Designing a minibinder against the methyltransferase RsmD

The binder covered a surface of the 16S rRNA (guanine(966)-N(2))-methyltransferase RsmD built mostly from loops. It offered acidic side chains at one end, exposed backbone in the middle, and leucine, phenylalanine and lysine at the other end.

Target sequence: MRVIAGSAKGHRLKAPKRTATRPATDLVKGSIFSMLENITDRWENVLDLYSGSGGLGIEALSRGAGWVDFVDHAPQCCAIIKENLDKTKLSEFARVHCSTVNKALKFLDKEYDIILIDPPYPDISIGDTITQLAGTKLIGPDTTVVVTHSPRQPLSEQYLSLKLIKEHRHGDSCISVYRKEDAA

Starting binder, 71 residues: SKKQRIKDLRKLERLFIQYARLSYMLSALAKKLMEEGKISKEFYEELKMILDNTAEVAEKIIEQAEKIEAQ

In silico complex, binder last:
């Protein structure tokens, strides 16, 4: 996997050991960031959940995001994220949390502009995770949430105040984008 | 429109953030080359000064854009 655009464009990122777990492809990552560039102009604080290699969060930093919090429970993935951040010289704009997502949603205390959720497939609990997230102060009125998921595991059109605003299928991956419902 | 101008300014800010980060990457590479004996300390220090000034200009542009957005 490589950085597609920005200050770290062309850098190759180390990936976790080959498993049944799929990393986001360069094409899926390209589609995610193409959508984000069109949907939001707020890139100050980014949350990368189920980060794996850090590919999504590092792409955001390369494109000029102010800060990324990375969350992954696997110590091997956390070490790889740190190595990739050092390789791209982006370590000072990020923090790596070696924690489960559920725990991180409880201890993180800032509002995010972009939240990236790329769980390993299949993830039967992804809807519960989105619901938990929607109930936190991590979501503000300008927050954009991006979820990658299998087309065979469709997501709800709404999770509490988060409403689906765009969905795009890219091969074996779906990209669903949520924003907080407008208050009347 | 004001909304479009703010959107354009924020996009410009992100480009200058990327530009400043490239300057930091070059400084880190130059430091590594100096530590490996491939460039002199004197050459490294001159290059670092130019790159630091480059990043400072980018940061000043970002600050000015933020000031305009706040108006």
């Amino acid at each position: 996997m490589r950085v597609i655009a920005g200050s770290a464009k062309g850098h190759r990122l180390k990936a976790p050991k080959r498993t049944a777990t799929r990393p986001a492809t360069d094409l899926v990552k390209g589609s995610i960031f193409s959508m984000l560039e069109n949907i939001t102009d707020r890139w100050e604080n980014v949350l990368d959940l189920y980060s794996g290699s850090g590919g999504l969060g590092i792409e955001a930093l390369s494109r000029g995001a102010g800060w990324v919090d990375f969350v992954d429970h696997a110590p091997q993935c956390c070490a790889i994220i740190k190595e990739n951040l050092d390789k791209t010289k982006l370590s000072e704009f990020a923090r790596v949390h070696c924690s489960t997502v559920n725990k991180a949603l409880k201890f993180l205390d800032k509002e995010y502009d972009i939240i990236l959720i790329d769980p390993p497939y299949p993830d039967i609990s992804i809807g519960d995770t989105i619901t938990q997230l929607a109930g936190t102060k991590l979501i503000g009125p300008d927050t954009t949430v991006v979820v990658t998921h299998s087309p065979r595991q469709p997501l709800s059109e709404q999770y509490l105040s988060l409403k689906l605003i765009k969905e795009h299928r890219h091969g074996d991956s779906c990209i669903s984008v949520y924003r907080k419902e407008d208050a009347a | 429109s004001k909304k479009q101008r703010i959107k354009d300014l924020r996009k410009l800010e992100r480009l200058f953030i990327q530009y400043a980060r490239l300057s930091y990457m070059l400084s880190a590479l130059a430091k590594k080359l100096m530590e490996e004996g491939k460039i002199s300390k004197e050459f490294y220090e001159e290059l670092k000064m130019i790159l630091d000034n480059t990043a400072e200009v980018a940061e000043k542009i970002i600050e000015q854009a933020e000031k305009i957005e706040a108006q």

The binder's first helix lay along this surface, reaching from target Asp41 past Gly64 to Lys89. All structures and outcomes here were computed, and none came from an assay. Each step changed the best design so far, initially the starting binder.

1. The takeaway for Arg10Tyr was that predicted binding deteriorated. Binder Arg10, early in the first helix, had formed a salt bridge with target Asp41. Tyrosine still touched Asp41 but had no charge to offer it. The bridge was apparently worth more than any relief from repulsion by nearby target Arg42, and the arginine stayed.

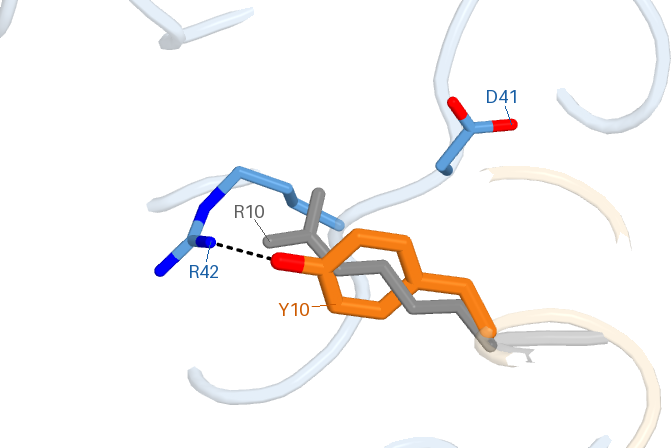
Arg10Tyr beside target Asp41 and Arg42, with the old side chain gray, the new one orange and target residues blue. The close-ups each come from a single predicted structure, whose polar contacts are dashed; the text counts only contacts that most of the models share.

2. With Arg21Phe and Met25Gln, the binder ranked far below the best design so far in predicted binding. In the first helix, Arg21 had hydrogen-bonded to the backbone of target Leu61 and Ala65. Phenylalanine rested against target Leu61, Leu90 and Phe93 but could not donate those bonds. Binder Gln25 added a hydrogen bond to the backbone of target Thr88. Losing the arginine's bonds seemed the likelier cause, though the changes came together. Both were dropped.

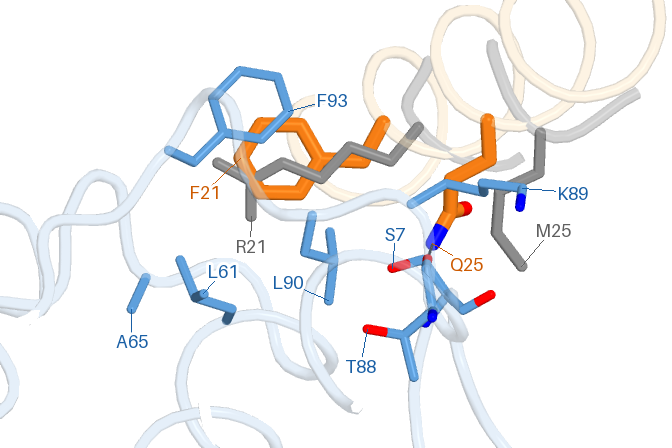
Arg21Phe and Met25Gln among target Leu61, Ala65, Thr88, Leu90 and Phe93.

3. With Ser1Gly, Arg21His and Glu63Ala in place, the binder was expected to bind worse. Binder positions 1 and 63 made no lasting target contact. His21 hydrogen-bonded to target Ser7 and touched Leu90, but the bonds to Leu61 and Ala65 were again missing, probably because histidine lacked arginine's reach. None of the changes was kept.

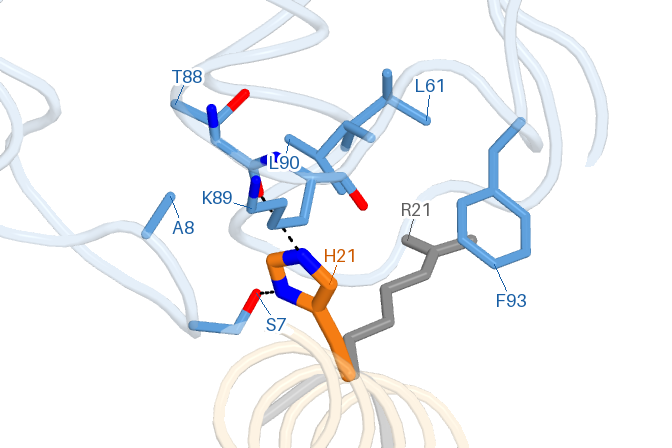
Arg21His with target Ser7, Leu61, Leu90 and Phe93.

4. According to the prediction, Tyr44Phe left binding essentially unaffected. Neither ring engaged the target from this position in the binder's second helix, so the hydroxyl group seemed to matter little. Tyr44 remained.

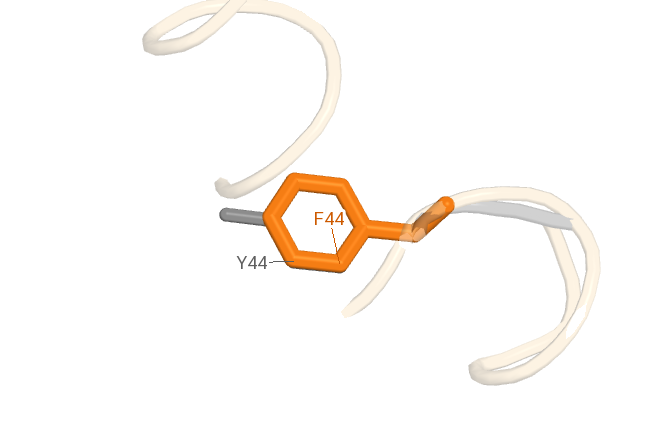
Tyr44Phe, with no target residue near enough to draw.

5. For the variant with Ile17Arg, Met34Lys and Met49Ile, computed affinity improved over the best design so far. Binder Ile17, in the first helix, had simply leaned on target Gly64. Arginine kept that contact, hydrogen-bonded to the Gly64 backbone, reached target Gly66 and formed a salt bridge with target Glu44. Binder positions 34 and 49 stayed clear of the target, making Arg17 the likeliest contributor, though it was not tested alone. Elsewhere, binder Arg21 met target Leu90, and binder Glu66 neared the like-charged Glu44. All three changes were carried forward.

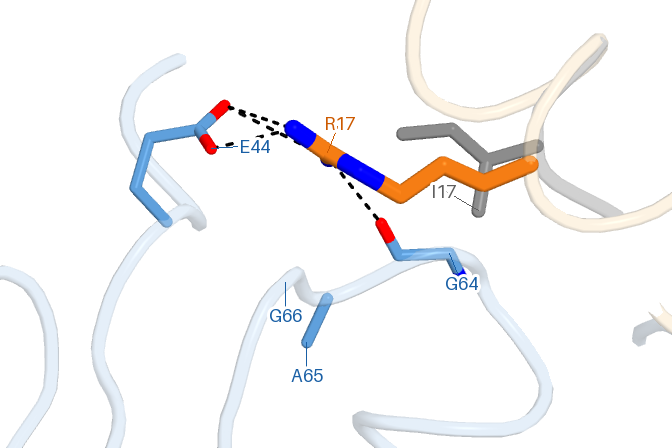
Ile17Arg with target Glu44, Gly64, Ala65 and Gly66.

6. For Glu13Asn with Arg17His, the takeaway was weaker predicted binding. Asparagine removed a negative charge of the first helix from beside target Glu44. Histidine still touched target Gly64 but lost both the backbone hydrogen bond and the bridge to Glu44. Those losses plausibly outweighed any eased repulsion, and the pair was discarded.

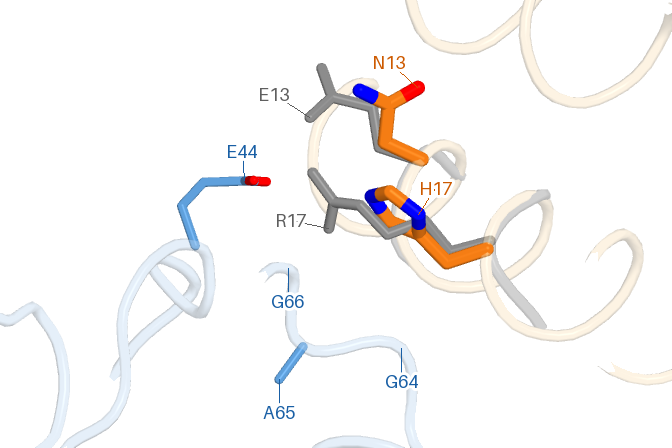
Arg17His and Glu13Asn near target Glu44 and Gly64.

7. With Glu13Lys, the binder was predicted to rank above the best design so far. Binder Glu13 had placed one negative charge close to another, target Glu44. Lysine turned that likely repulsion into a salt bridge. Because this change came alone, the gain could be assigned to it, and it was kept.

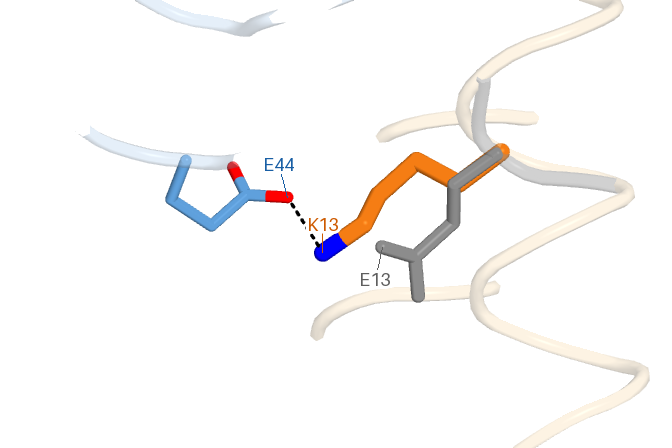
Glu13Lys beside target Glu44.

8. Once Lys7Arg and Met25Glu were in place, the modelled binder held the target less well. Both sat in the first helix. Arg7 touched target Asp41 as lysine had, while Glu25 stayed against target Lys89 and hydrogen-bonded to His11. However, binder Gln18 lost contact with target Gly6, and binder Leu22 with target Ser7. The new bond may not have repaid this looser fit. Neither change was retained.

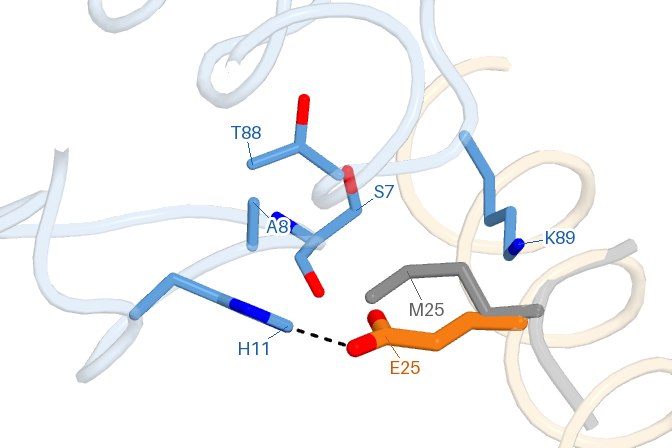
Met25Glu with target Ser7, His11, Thr88 and Lys89.

9. According to the model, Val57Ile with Glu69Phe decreased binding. Both positions lay in the binder's second helix and had no stable target contact before or after. Binder Arg10 stopped resting against target Arg42, but the contacts did not clearly explain the decline. The pair was dropped.

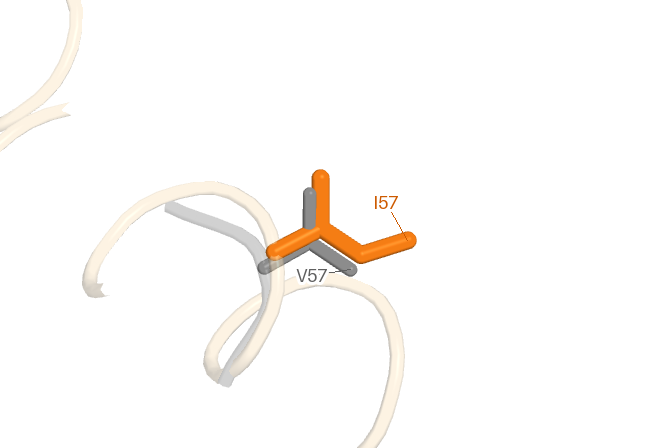
Val57Ile, with no target residue within drawing distance.

10. In silico, the Ala30Val variant's affinity was on par with the best design so far. This first-helix position did not engage the target with either side chain, and the extra bulk seemed tolerated. Alanine stayed.

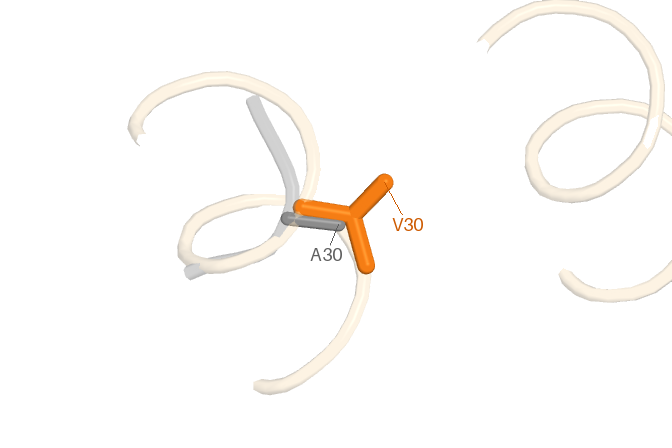
Ala30Val, with no target residue close enough to appear.

11. The takeaway for Arg21Glu was that predicted binding deteriorated sharply. The variant could not be placed reliably on the target, so its contacts were unknown. Glutamate, shorter and negatively charged, presumably could not replace arginine as a donor to the backbone of target Leu61 and Ala65. This single change supported the reading of steps 2 and 3, and binder Arg21 remained.

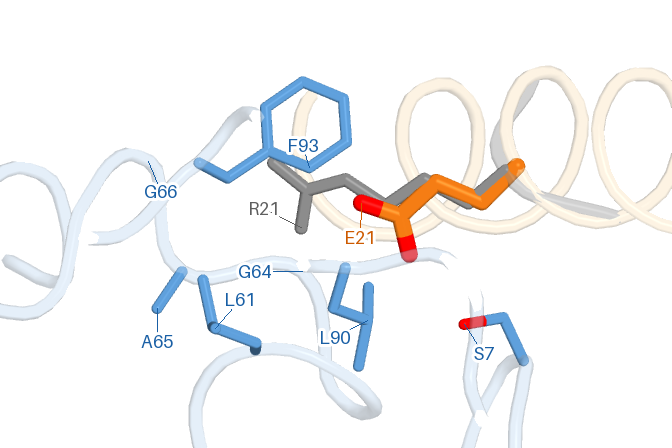
Arg21Glu, laid onto the earlier design's pose, with target Leu61, Ala65, Leu90 and Phe93.

12. With Phe43Asp, the binder ranked alongside the best design so far in predicted binding. Replacing an aromatic ring with an acid was chemically drastic, but neither residue held a target contact from the second helix, which probably explained the indifference. The change was not adopted.

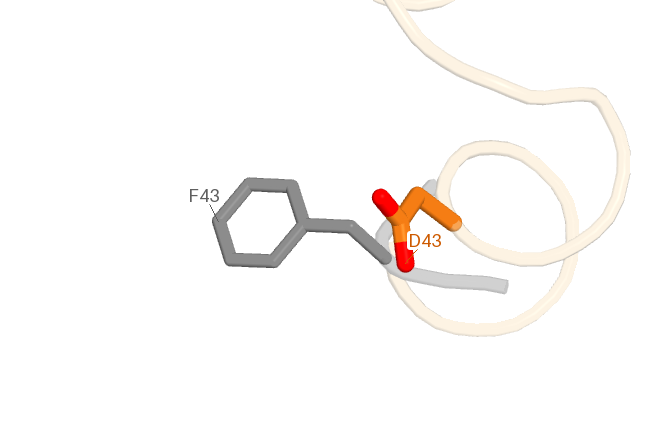
Phe43Asp, with no target residue near enough to show.

13. With Ala28Tyr in place, the binder was expected to bind worse. Late in the first helix, tyrosine lay against target Lys89 as alanine had. Binder Met25 gained contact with target Thr88, while binder Tyr24 parted from target Phe93. The large ring may have disturbed the neighboring fit, and alanine was retained.

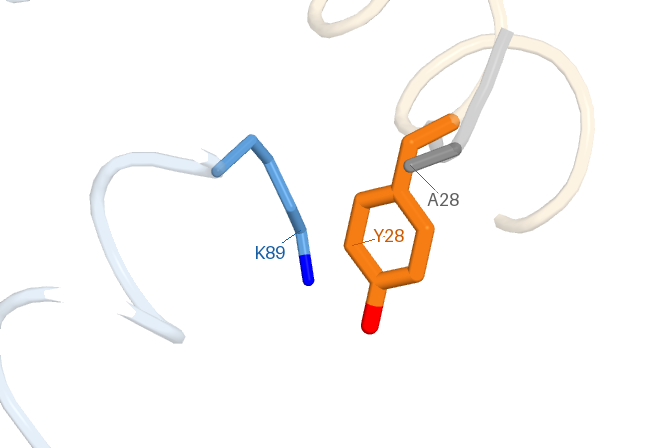
Ala28Tyr beside target Lys89.

14. By the model's account, Lys7Leu with Ala28Leu decreased binding. The leucines kept the respective contacts with target Asp41 and Lys89. Binder Tyr24 traded target Phe93 for Lys89, binder Met25 gained target Ser7 and Ala8, and binder Gln18 lost target Gly6. Either bulk at position 28 or the missing positive charge near Asp41 could have been responsible. Both changes were dropped.

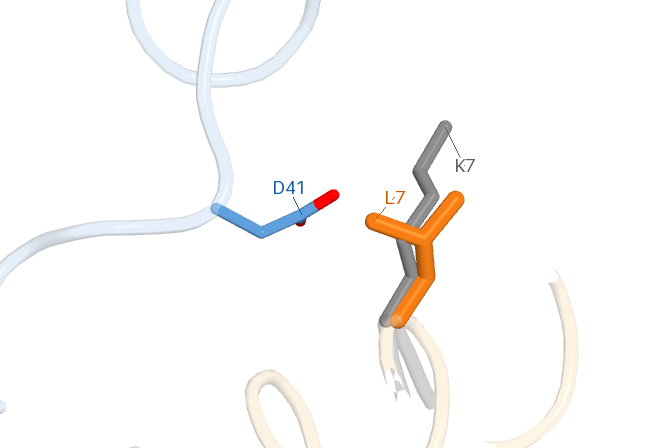
Lys7Leu beside target Asp41.

15. For the variant with Leu33Ile and Glu35Lys, computed affinity improved over the best design so far. Neither position, near the end of the first helix, held a target contact. Yet the second helix now engaged: binder Asn53 hydrogen-bonded to the backbone of target Ser7 and Lys9, and binder Glu56 formed a salt bridge with Lys9. Binder Glu66 also left the vicinity of target Glu44, and binder Arg10 no longer rested on target Arg42. The benefit seemed indirect, perhaps a shift in how the helices sat, and could not be assigned to either change. Both were kept.

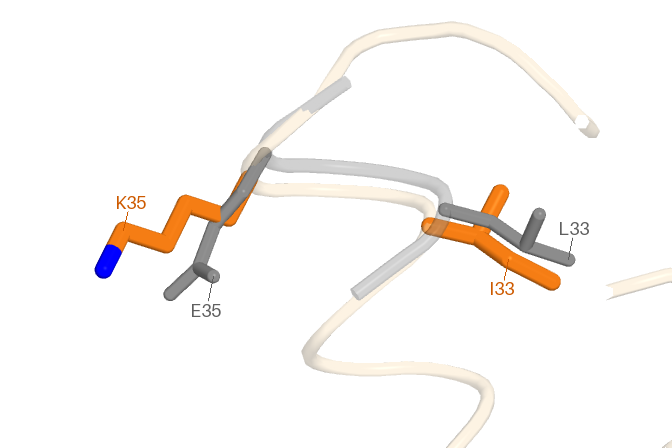
Leu33Ile and Glu35Lys, with no target residue close enough to draw.

Step 15 gave the best design overall, with a confidently modelled interface and far better predicted binding than the start. It carried Glu13Lys, Ile17Arg, Leu33Ile, Met34Lys, Glu35Lys and Met49Ile.

Final binder: SKKQRIKDLRKLKRLFRQYARLSYMLSALAKKIKKEGKISKEFYEELKIILDNTAEVAEKIIEQAEKIEAQ

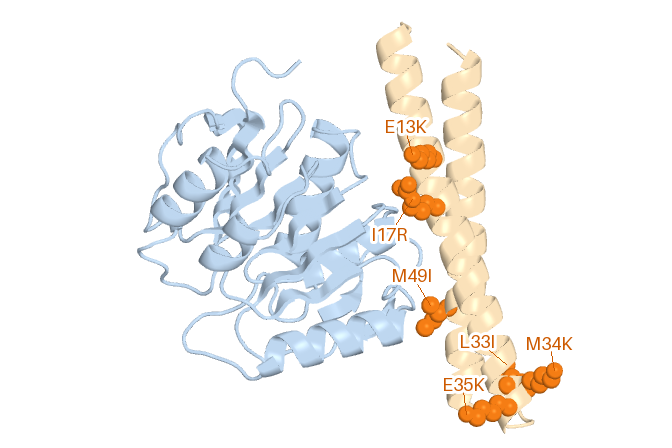
The final complex, with the target pale blue, the binder pale orange and side chains that differ from the start as orange spheres.

The predictions favored a helix presenting long, positively charged side chains to this target's acids and exposed backbone. Binder Arg10 paired with target Asp41, and binder Lys13 and Arg17 with target Glu44. Binder Arg21 bonded to the backbone of target Leu61 and Ala65, and every variant replacing it fared worse. Binder Arg14, bridging to target Glu37, and binder Gln18, bonding to the backbone of target Arg63, also carried the interface but were never varied, nor were Asn53 and Glu56 on the second helix.

Near target Lys89, the predictions favored a small alanine at binder position 28 and, less certainly, methionine at 25. They argued against acids at binder positions 13 and 21, rings in place of the arginines at 10, 17 and 21, and bulk at 28.